# Varying a minibinder against a Herbidospora SCP domain

Our target is an SCP domain-containing protein from Herbidospora.

Target sequence: MIKHLVIATLAALAPALPASADPIPGHALSFHNEARAFHGTGPVEWDAALREDARWHARTCSFAPSDHDGRYGENLYVTTRQADDATVLRDAVVSWASEAAKFDVRNHRYAQDIGHYIQAIGAKTGRLGIAIADCPAGTIFGAPTKFVVARYQGAVNSAS

Starting binder sequence: MSKKVSADEAIKLFEKAINEIDYDKIKEASKIARESGFPIEVYADKENNKLLKDPKFRKQLVEAIKKLIKNYADIGMAEDMAAGGGDKIHVA

Folding the sequences together gives this model.
């Protein structure tokens, strides 16, 4: 009699199937890092925890700053434009990054009036997470909107 | 940098510009607000902007702007690098 050892290998280790490919991280990084390269700052890296926090806030469809307590930077963008997520995301990043053209950086120490620029383009920013929500009519405005929440932190840099 | 205003003044500039449906004044109110420490920008498409012609929408827009500016006024003295960079509203 031949004994067959059933090896239950790797079937129990099947990777958790990713959700449908999410184009948002790739677009978010590409658009930010294009702008950062133009301004001479290093690239940012994706941070899934920042993304999950951003998603939570975006899904509230409450266009207001989230509870920061100082743990991260945040940029908000809301539009009534009927366009796909990639277009809205590019519009948001371009809008935030364009503040550099509005200010002479030599004359501003890090004034609040370049806050979007400081978060998106600044040399101290190293990590990024972004979410977009489709907010129905009657939530933010009487018209449907797309609501973009971007969260930023410094690079994981320190000796720690 | 020529003109800095209080939170109440910034809100009044936006309210007037929006209720007049004056796109140039909306852009100017955004500039003055940013220079005054309220990093908010409102941009509205000029062509076929049905939303700005709706008084109910204009009221909602002014109320949203007021809420954002008052929140920035509450933060203003602390200037926190980790704080948000402000808010953008695009009315298409």

Every structure here is computer-generated, and every effect on binding is predicted from those structures, not measured.

## 1. Glycine 86 to isoleucine

We begin in the binder's second strand, where Gly86 makes backbone hydrogen bonds to the target's Leu76 and His116. In the prediction, the isoleucine variant looks like a better binder than the starting design, and becomes our baseline. Its backbone bonds to target Asn75 and Trp96, while its side chain rests against Trp96, Glu99 and Ala100, probably covering surface that glycine leaves bare.

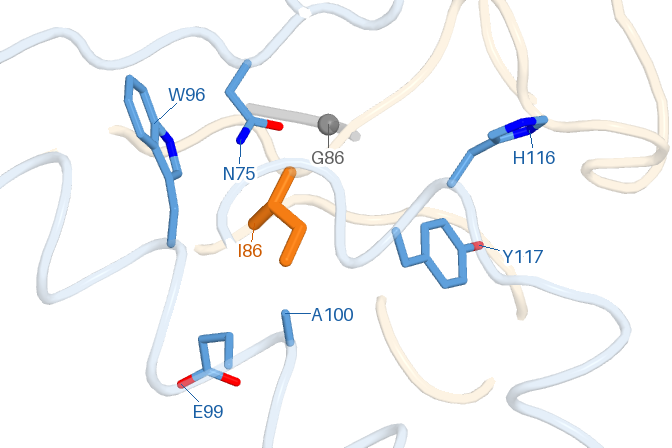
Glycine 86 to isoleucine, with the old residue gray, the new one orange, and target residues, including Trp96, Glu99 and Ala100, blue. Throughout, dashed lines are the polar contacts of just the one model drawn; some don't hold up in repeat predictions, and the text doesn't count them.

## 2. Alanine 82 to glutamine

Ala82, in a binder loop, only grazes target Gly70 and His116. Compared with the baseline, glutamine produces equivalent predicted binding, so we keep alanine. The longer side chain also brushes target His68 and Ser160, but apparently finds no firm partner.

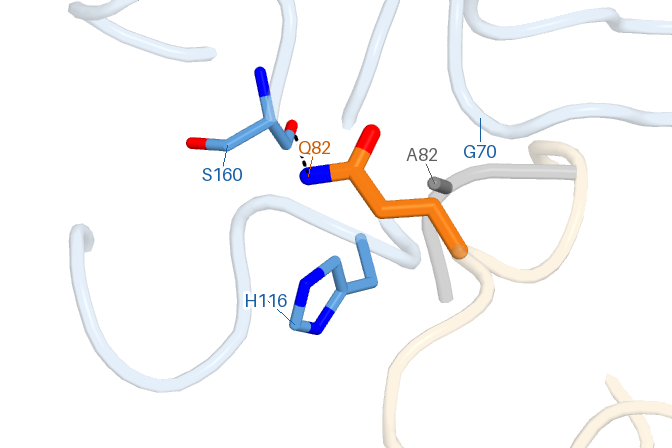
Alanine 82 to glutamine, near target Gly70, His116 and Ser160.

## 3. Isoleucine 86 to glycine, histidine 90 to glutamate

Now we remove the side chain lying against target Trp96 and also change His90, which contacts target Thr79 and Arg81. The pair is expected to lower affinity, and the baseline stays. Glu90 forms a salt bridge with Arg81, but sits near the target's negative Asp91. Lost packing at position 86 could explain the drop, so we can't judge glutamate separately.

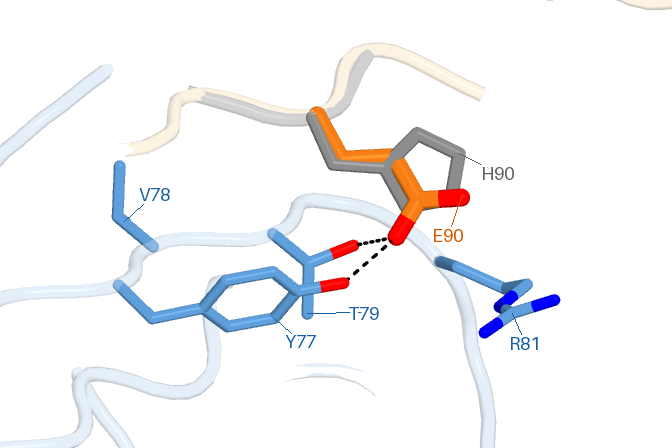
Histidine 90 to glutamate, beside target Tyr77, Thr79 and Arg81.

## 4. Asparagine 71 to lysine, glycine 84 to proline

Asn71, in the binder's third helix, leans on target Pro65, while the loop residue Gly84 skims target Glu74, His116 and Gln119. Predicted affinity after both mutations is about the same, and we keep neither. Lysine still meets Pro65 and the new proline stays peripheral, which may be why little changes.

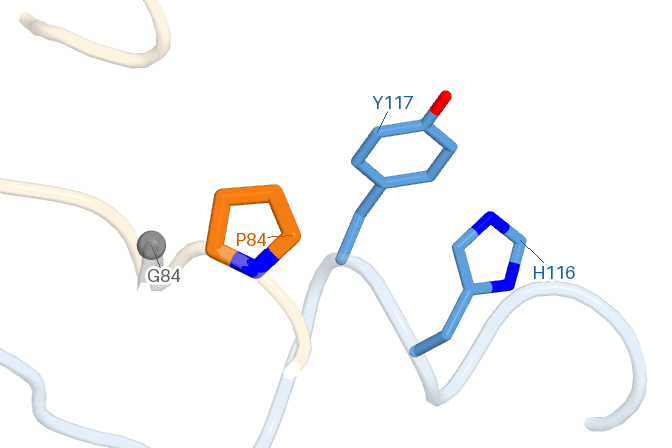
Glycine 84 to proline, near target His116 and Tyr117.

## 5. Serine 2 to alanine, aspartate 87 to phenylalanine

The binder's Ser2 has no lasting target contact, while Asp87, in the second strand, touches target Leu76 and hydrogen-bonds to its backbone. What happens to the modelled hold on the target? It tightens, and both mutations join the baseline.

Phe87 lies against target Pro65 and Leu76, and binder residues 84 and 86 gain backbone bonds to the target's strand. Since Ala2 makes no steady contact either, the likelier explanation is that this nonpolar patch prefers an uncharged neighbor at 87, though neither mutation is tested alone.

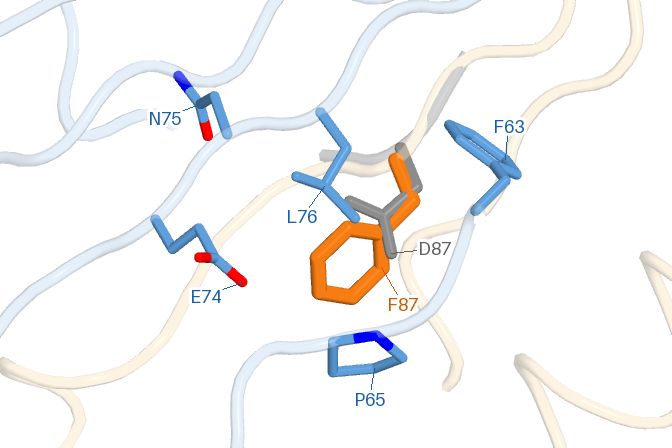
Aspartate 87 to phenylalanine, with target Phe63, Pro65 and Leu76.

## 6. Lysine 88 to alanine, valine 91 to histidine

Next door, Lys88 stretches across target Tyr77 and Trp96, hydrogen-bonds to Ser95 and forms a salt bridge with Glu99. Binder Val91 hardly reaches target Thr80. This variant looks like a far worse binder in the prediction, and we discard it. The model can't place it reliably, so we have no new contacts to interpret. Losing lysine's interactions is a plausible cause, but an uncertain one.

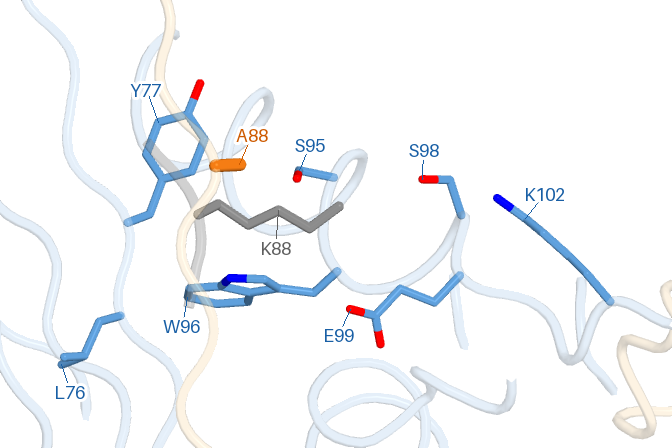
Lysine 88 to alanine, with target Tyr77, Ser95, Trp96 and Glu99.

## 7. Leucine 68 to valine, asparagine 71 to lysine

Back on the third helix, Leu68 covers target Phe63, Ala64 and Pro65, and Asn71 also touches Pro65. Together, the mutations produce computed binding equivalent to the baseline's, so it stands. Valine keeps Phe63 and Pro65 but loses Ala64, while lysine adds a salt bridge to target Asp67. Such bridges often gain little when water competes for the charges, which may apply here.

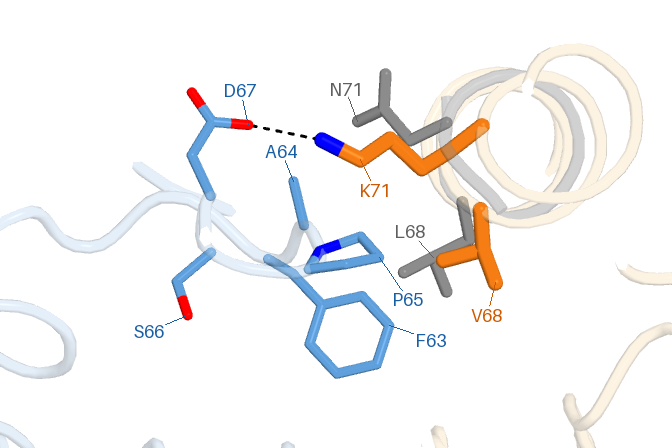
Leucine 68 to valine and asparagine 71 to lysine, along target Phe63 through Asp67.

## 8. Histidine 90 to glutamine

Here we change His90 alone. It hydrogen-bonds to target Tyr77 and Thr79, and sits against both of them and Arg81. Glutamine is expected to lower affinity sharply, so histidine stays.

The backbone still pairs with target Val78 and Thr80, but the side-chain hydrogen bonds and the Arg81 contact disappear. So does a salt bridge between binder Glu41 and target Lys102. Histidine's flat, polar ring seems to combine packing and hydrogen bonding in a way the flexible amide doesn't.

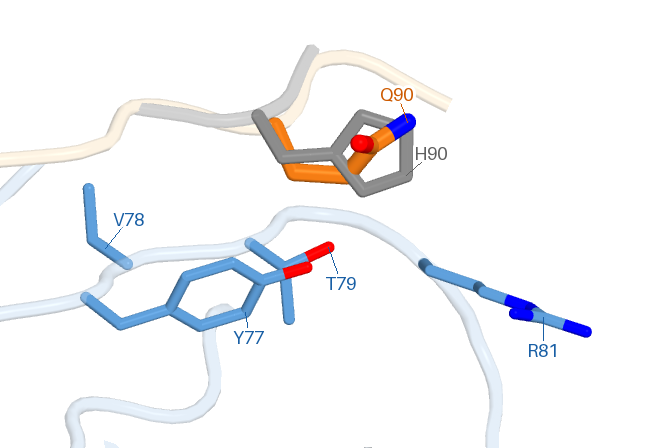
Histidine 90 to glutamine, beside target Tyr77, Thr79 and Arg81.

## 9. Methionine 81 to phenylalanine, phenylalanine 87 to proline

Met81, in a binder loop, grazes target His116 and Gln119, while Phe87 rests on target Pro65 and Leu76. Predicted affinity after these mutations is greatly reduced, and we drop both. Neither new residue makes more than glancing contact, and binder Ile86 loses its backbone bond to Leu76. Proline restricts the backbone and has no amide hydrogen, so it probably disturbs the strand pairing, although Phe81 may contribute.

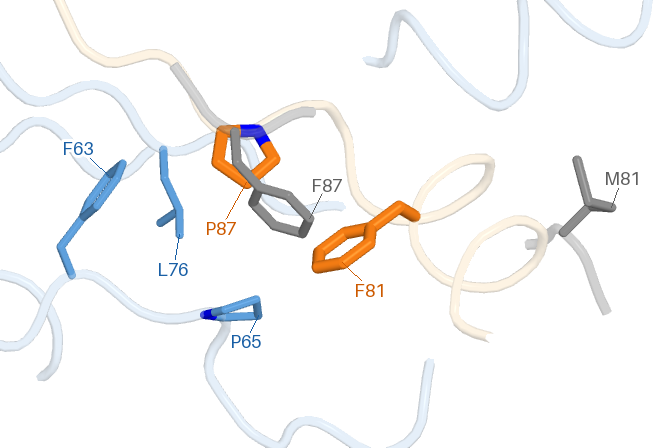
Methionine 81 to phenylalanine and phenylalanine 87 to proline, with the old binder overlaid on the new pose near target Phe63, Pro65 and Leu76.

## 10. Alanine 64 to phenylalanine, leucine 68 to phenylalanine

The binder's Ala64 touches target Phe141, and Leu68, a helical turn away, covers target Phe63 through Pro65. And the modelled hold with two rings here? It loosens, so the baseline stays. Phe64 reaches target Ile140 as well as Phe141, and Phe68 keeps Phe63 and Pro65, but binder Asn71 loses Pro65. The combined bulk may keep the helix from settling.

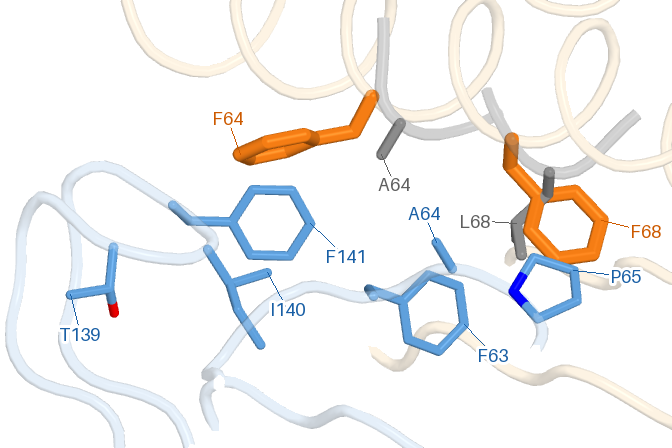
Alanine 64 and leucine 68, each to phenylalanine, facing target Phe63, Pro65, Ile140 and Phe141.

## 11. Leucine 51 to phenylalanine

Leu51, in a binder loop, nestles against target Thr80 and Ala143. The phenylalanine variant is predicted to be a worse binder, so we keep leucine. The ring touches the same residues, which leaves no local explanation. Elsewhere, binder Arg34 and Glu41 lose contacts with target Lys102, perhaps reflecting a shift of the binder.

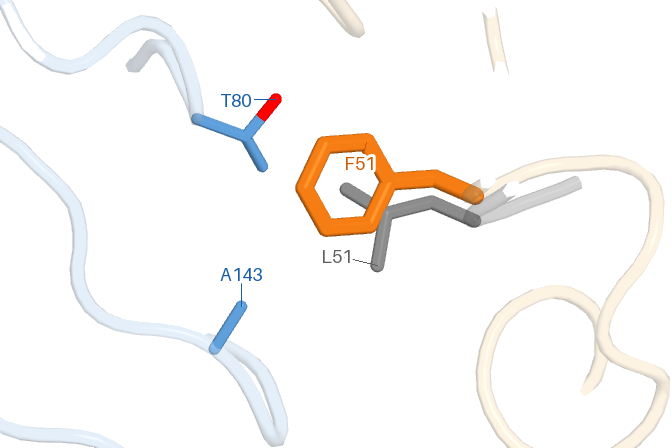
Leucine 51 to phenylalanine, against target Thr80 and Ala143.

## 12. Leucine 61 to serine, lysine 88 to serine

Leu61, on the third helix, meets target Phe141, and Lys88, remember, reaches across target Trp96 to Glu99. Two serines produce far looser predicted binding than the baseline, and neither is kept. Ser88 preserves the backbone pairing, the contact with target Tyr77 and a hydrogen bond to Ser95, but loses Trp96 and the salt bridge. Ser61 still touches Phe141. Lysine's reach probably matters, though the smaller, polar residue at 61 may also cost something.

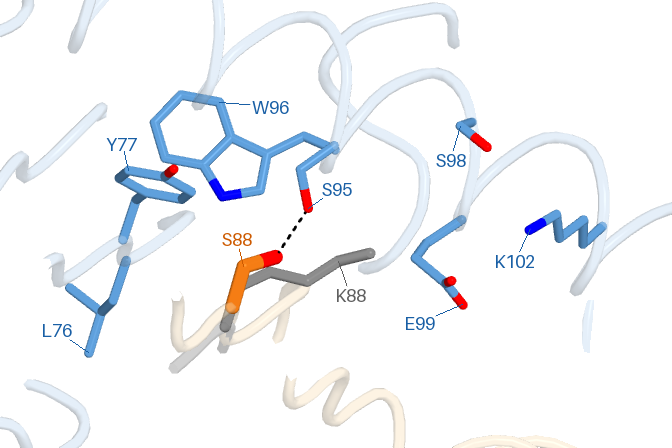
Lysine 88 to serine, with target Tyr77, Ser95, Trp96 and Glu99.

## 13. Phenylalanine 57 to leucine, methionine 81 to glutamine

Phe57, also on the third helix, contacts target Thr80 and Phe141, while Met81 skims target His116 and Gln119. These mutations are expected to leave affinity intact, and the baseline stands. Leu57 meets target Gly142 instead, and Gln81 brushes Gly70. New contacts elsewhere with target Phe63 and Pro65 may offset the losses.

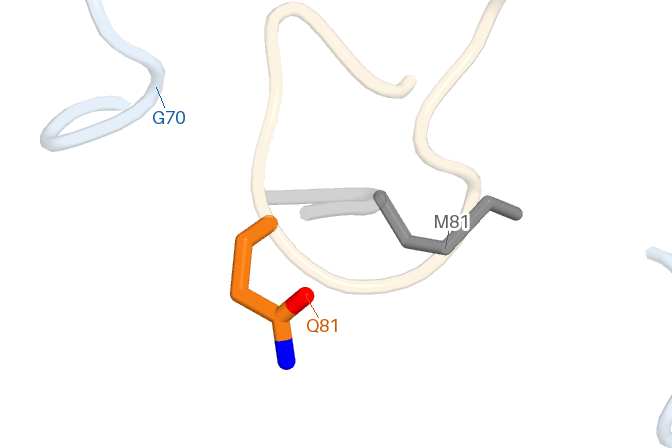
Methionine 81 to glutamine near target Gly70, with the old binder overlaid on the new pose.

## 14. Leucine 68 to valine, phenylalanine 87 to threonine

These binder residues share target Pro65, with Leu68 also touching Phe63 and Ala64, and Phe87 touching Leu76. Predicted affinity after shrinking both is improved, and this becomes our baseline.

Val68 contacts Phe63 and Pro65, and Thr87 contacts Phe63 and Leu76. Binder Tyr43 and Lys67 gain hydrogen bonds to target Tyr77 and Ser62, respectively. Valine brings no evident gain in variant 7, which points toward threonine, an uncharged, branched residue well suited to strands. Still, the benefit may need both.

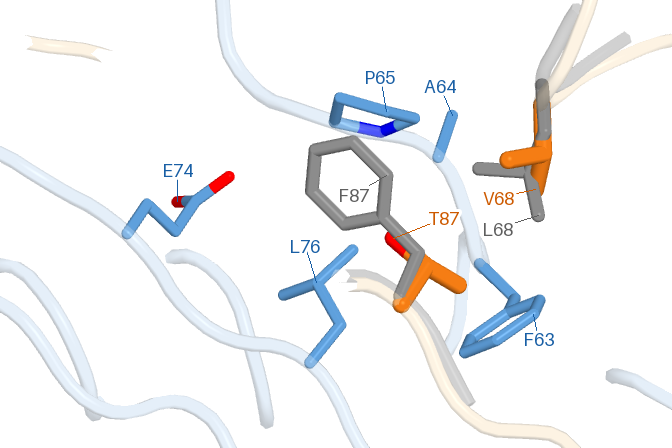
Leucine 68 to valine and phenylalanine 87 to threonine, around target Phe63, Pro65 and Leu76.

## 15. Glycine 85 to arginine, isoleucine 86 to glycine

In the second strand, Gly85 lightly touches the target around Glu74 and Asn75, while Ile86 now lies against target Glu99 and Ile118. The effect on the modelled hold is a loosening, so we keep neither mutation. Arginine makes only fleeting contacts, even with target Asp67 and Glu74. Gly86 keeps the backbone bonds, again suggesting that the missing side chain matters.

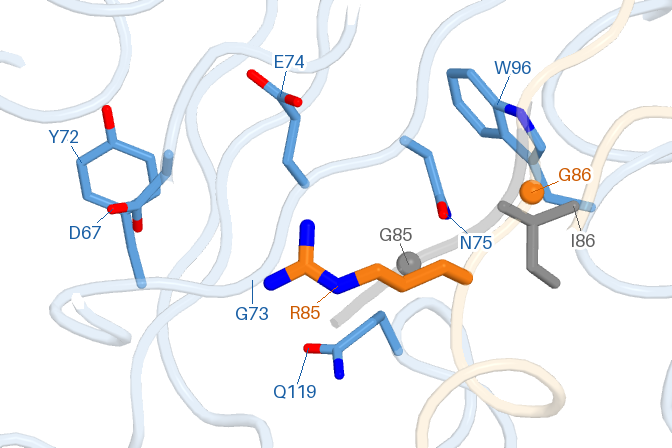
Glycine 85 to arginine and isoleucine 86 to glycine, near target Asp67, Glu74, Asn75 and Trp96.

## 16. Asparagine 71 to lysine, isoleucine 75 to leucine

On the third helix, Asn71 meets target Pro65 and Ile75 meets target His68. In the prediction, this variant looks neither better nor worse than the baseline, which we retain. Lysine again pairs with target Asp67, while leucine only grazes His68. Either both effects are small or they cancel.

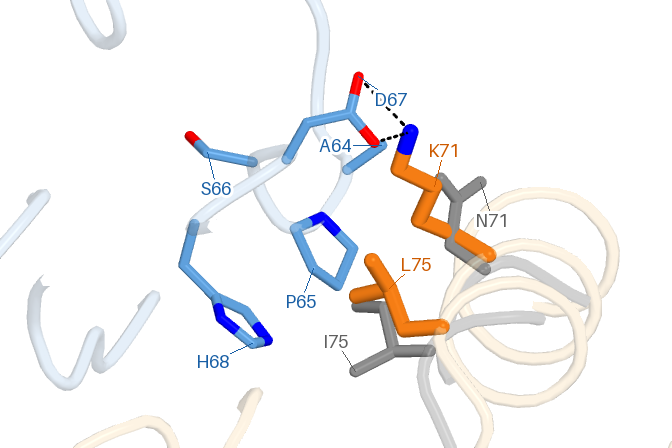
Asparagine 71 to lysine and isoleucine 75 to leucine, near target Pro65, Asp67 and His68.

## 17. Asparagine 71 to lysine, isoleucine 86 to valine

Now the same mutation beside target Pro65 comes with a trimming of Ile86, which touches target Glu99 and Ile118. The pair produces equivalent computed binding, and the baseline stays. Lys71 bridges to target Asp67, and Val86 rests on target Trp96 and Glu99. A smaller branched side chain seems sufficient here.

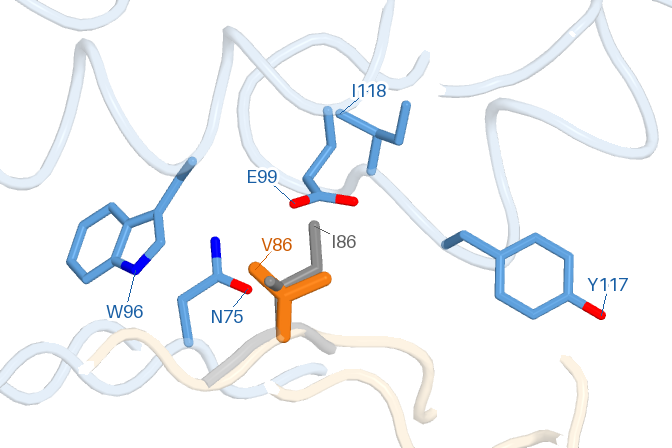
Isoleucine 86 to valine, with target Trp96, Glu99 and Ile118.

## 18. Tyrosine 43 to leucine, lysine 88 to alanine

Tyr43, in the binder's first strand, hydrogen-bonds to target Tyr77, and Lys88 engages target Tyr77, Ser95, Trp96 and Glu99. The mutations are expected to lower affinity, and we keep neither. Leu43 loses the hydrogen bond, and Ala88 retains only its backbone pairing and the Tyr77 contact. Every variant that shortens Lys88 fares worse, which suggests it matters, although each carries a second mutation.

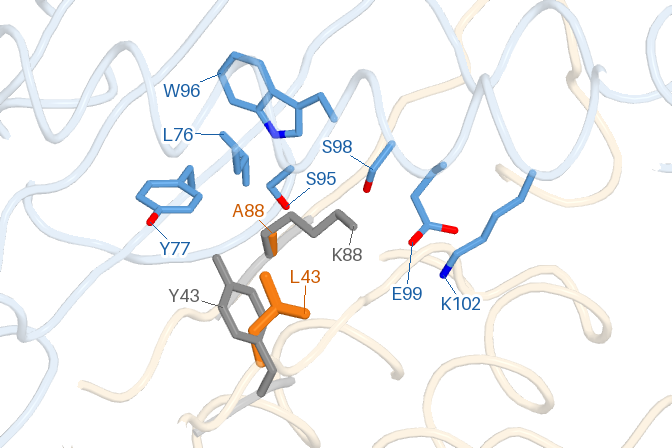
Tyrosine 43 to leucine and lysine 88 to alanine, with target Tyr77, Ser95, Trp96 and Glu99.

## What this target wants

Our best design is variant 14, predicted to bind far better than the start. It carries serine 2 to alanine, leucine 68 to valine, glycine 86 to isoleucine and aspartate 87 to threonine.

Final binder sequence: MAKKVSADEAIKLFEKAINEIDYDKIKEASKIARESGFPIEVYADKENNKLLKDPKFRKQLVEAIKKVIKNYADIGMAEDMAAGGITKIHVA

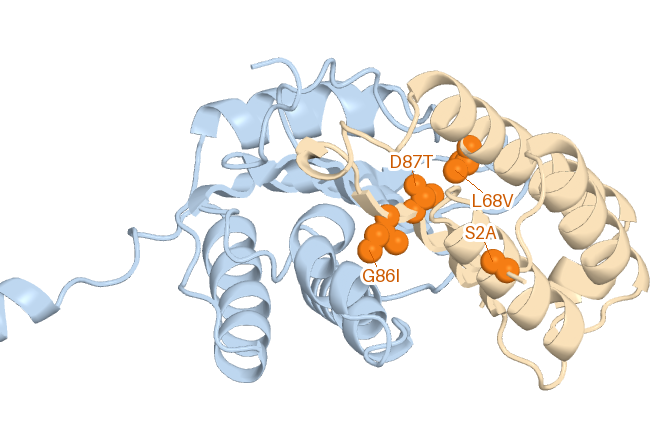
The whole final complex, with the target pale blue, the binder pale orange, and side chains that differ from the start as orange spheres.

The predictions favor a binder strand that pairs, backbone to backbone, with target Leu76, Val78 and Thr80. Along that strand, they favor a branched nonpolar residue at 86, lysine at 88 reaching target Trp96 and Glu99, and histidine at 90 beside target Thr79 and Arg81. On its other face, they favor an uncharged, strand-friendly residue such as threonine at 87, near Ile89, which is never varied.

The binder's third helix covers target Phe63, Pro65 and Phe141, and here the predictions favor modest nonpolar side chains, such as alanine at 64 and valine at 68. The mutations tried at binder positions 71, 82 and 84 bring no predicted gain.

What should we avoid? The predictions argue against glycine at 86, glutamine at 90 and phenylalanine at 51. From paired mutations, and so with less certainty, they also argue against aspartate or proline at 87, a short side chain at 88, and large rings at both 64 and 68.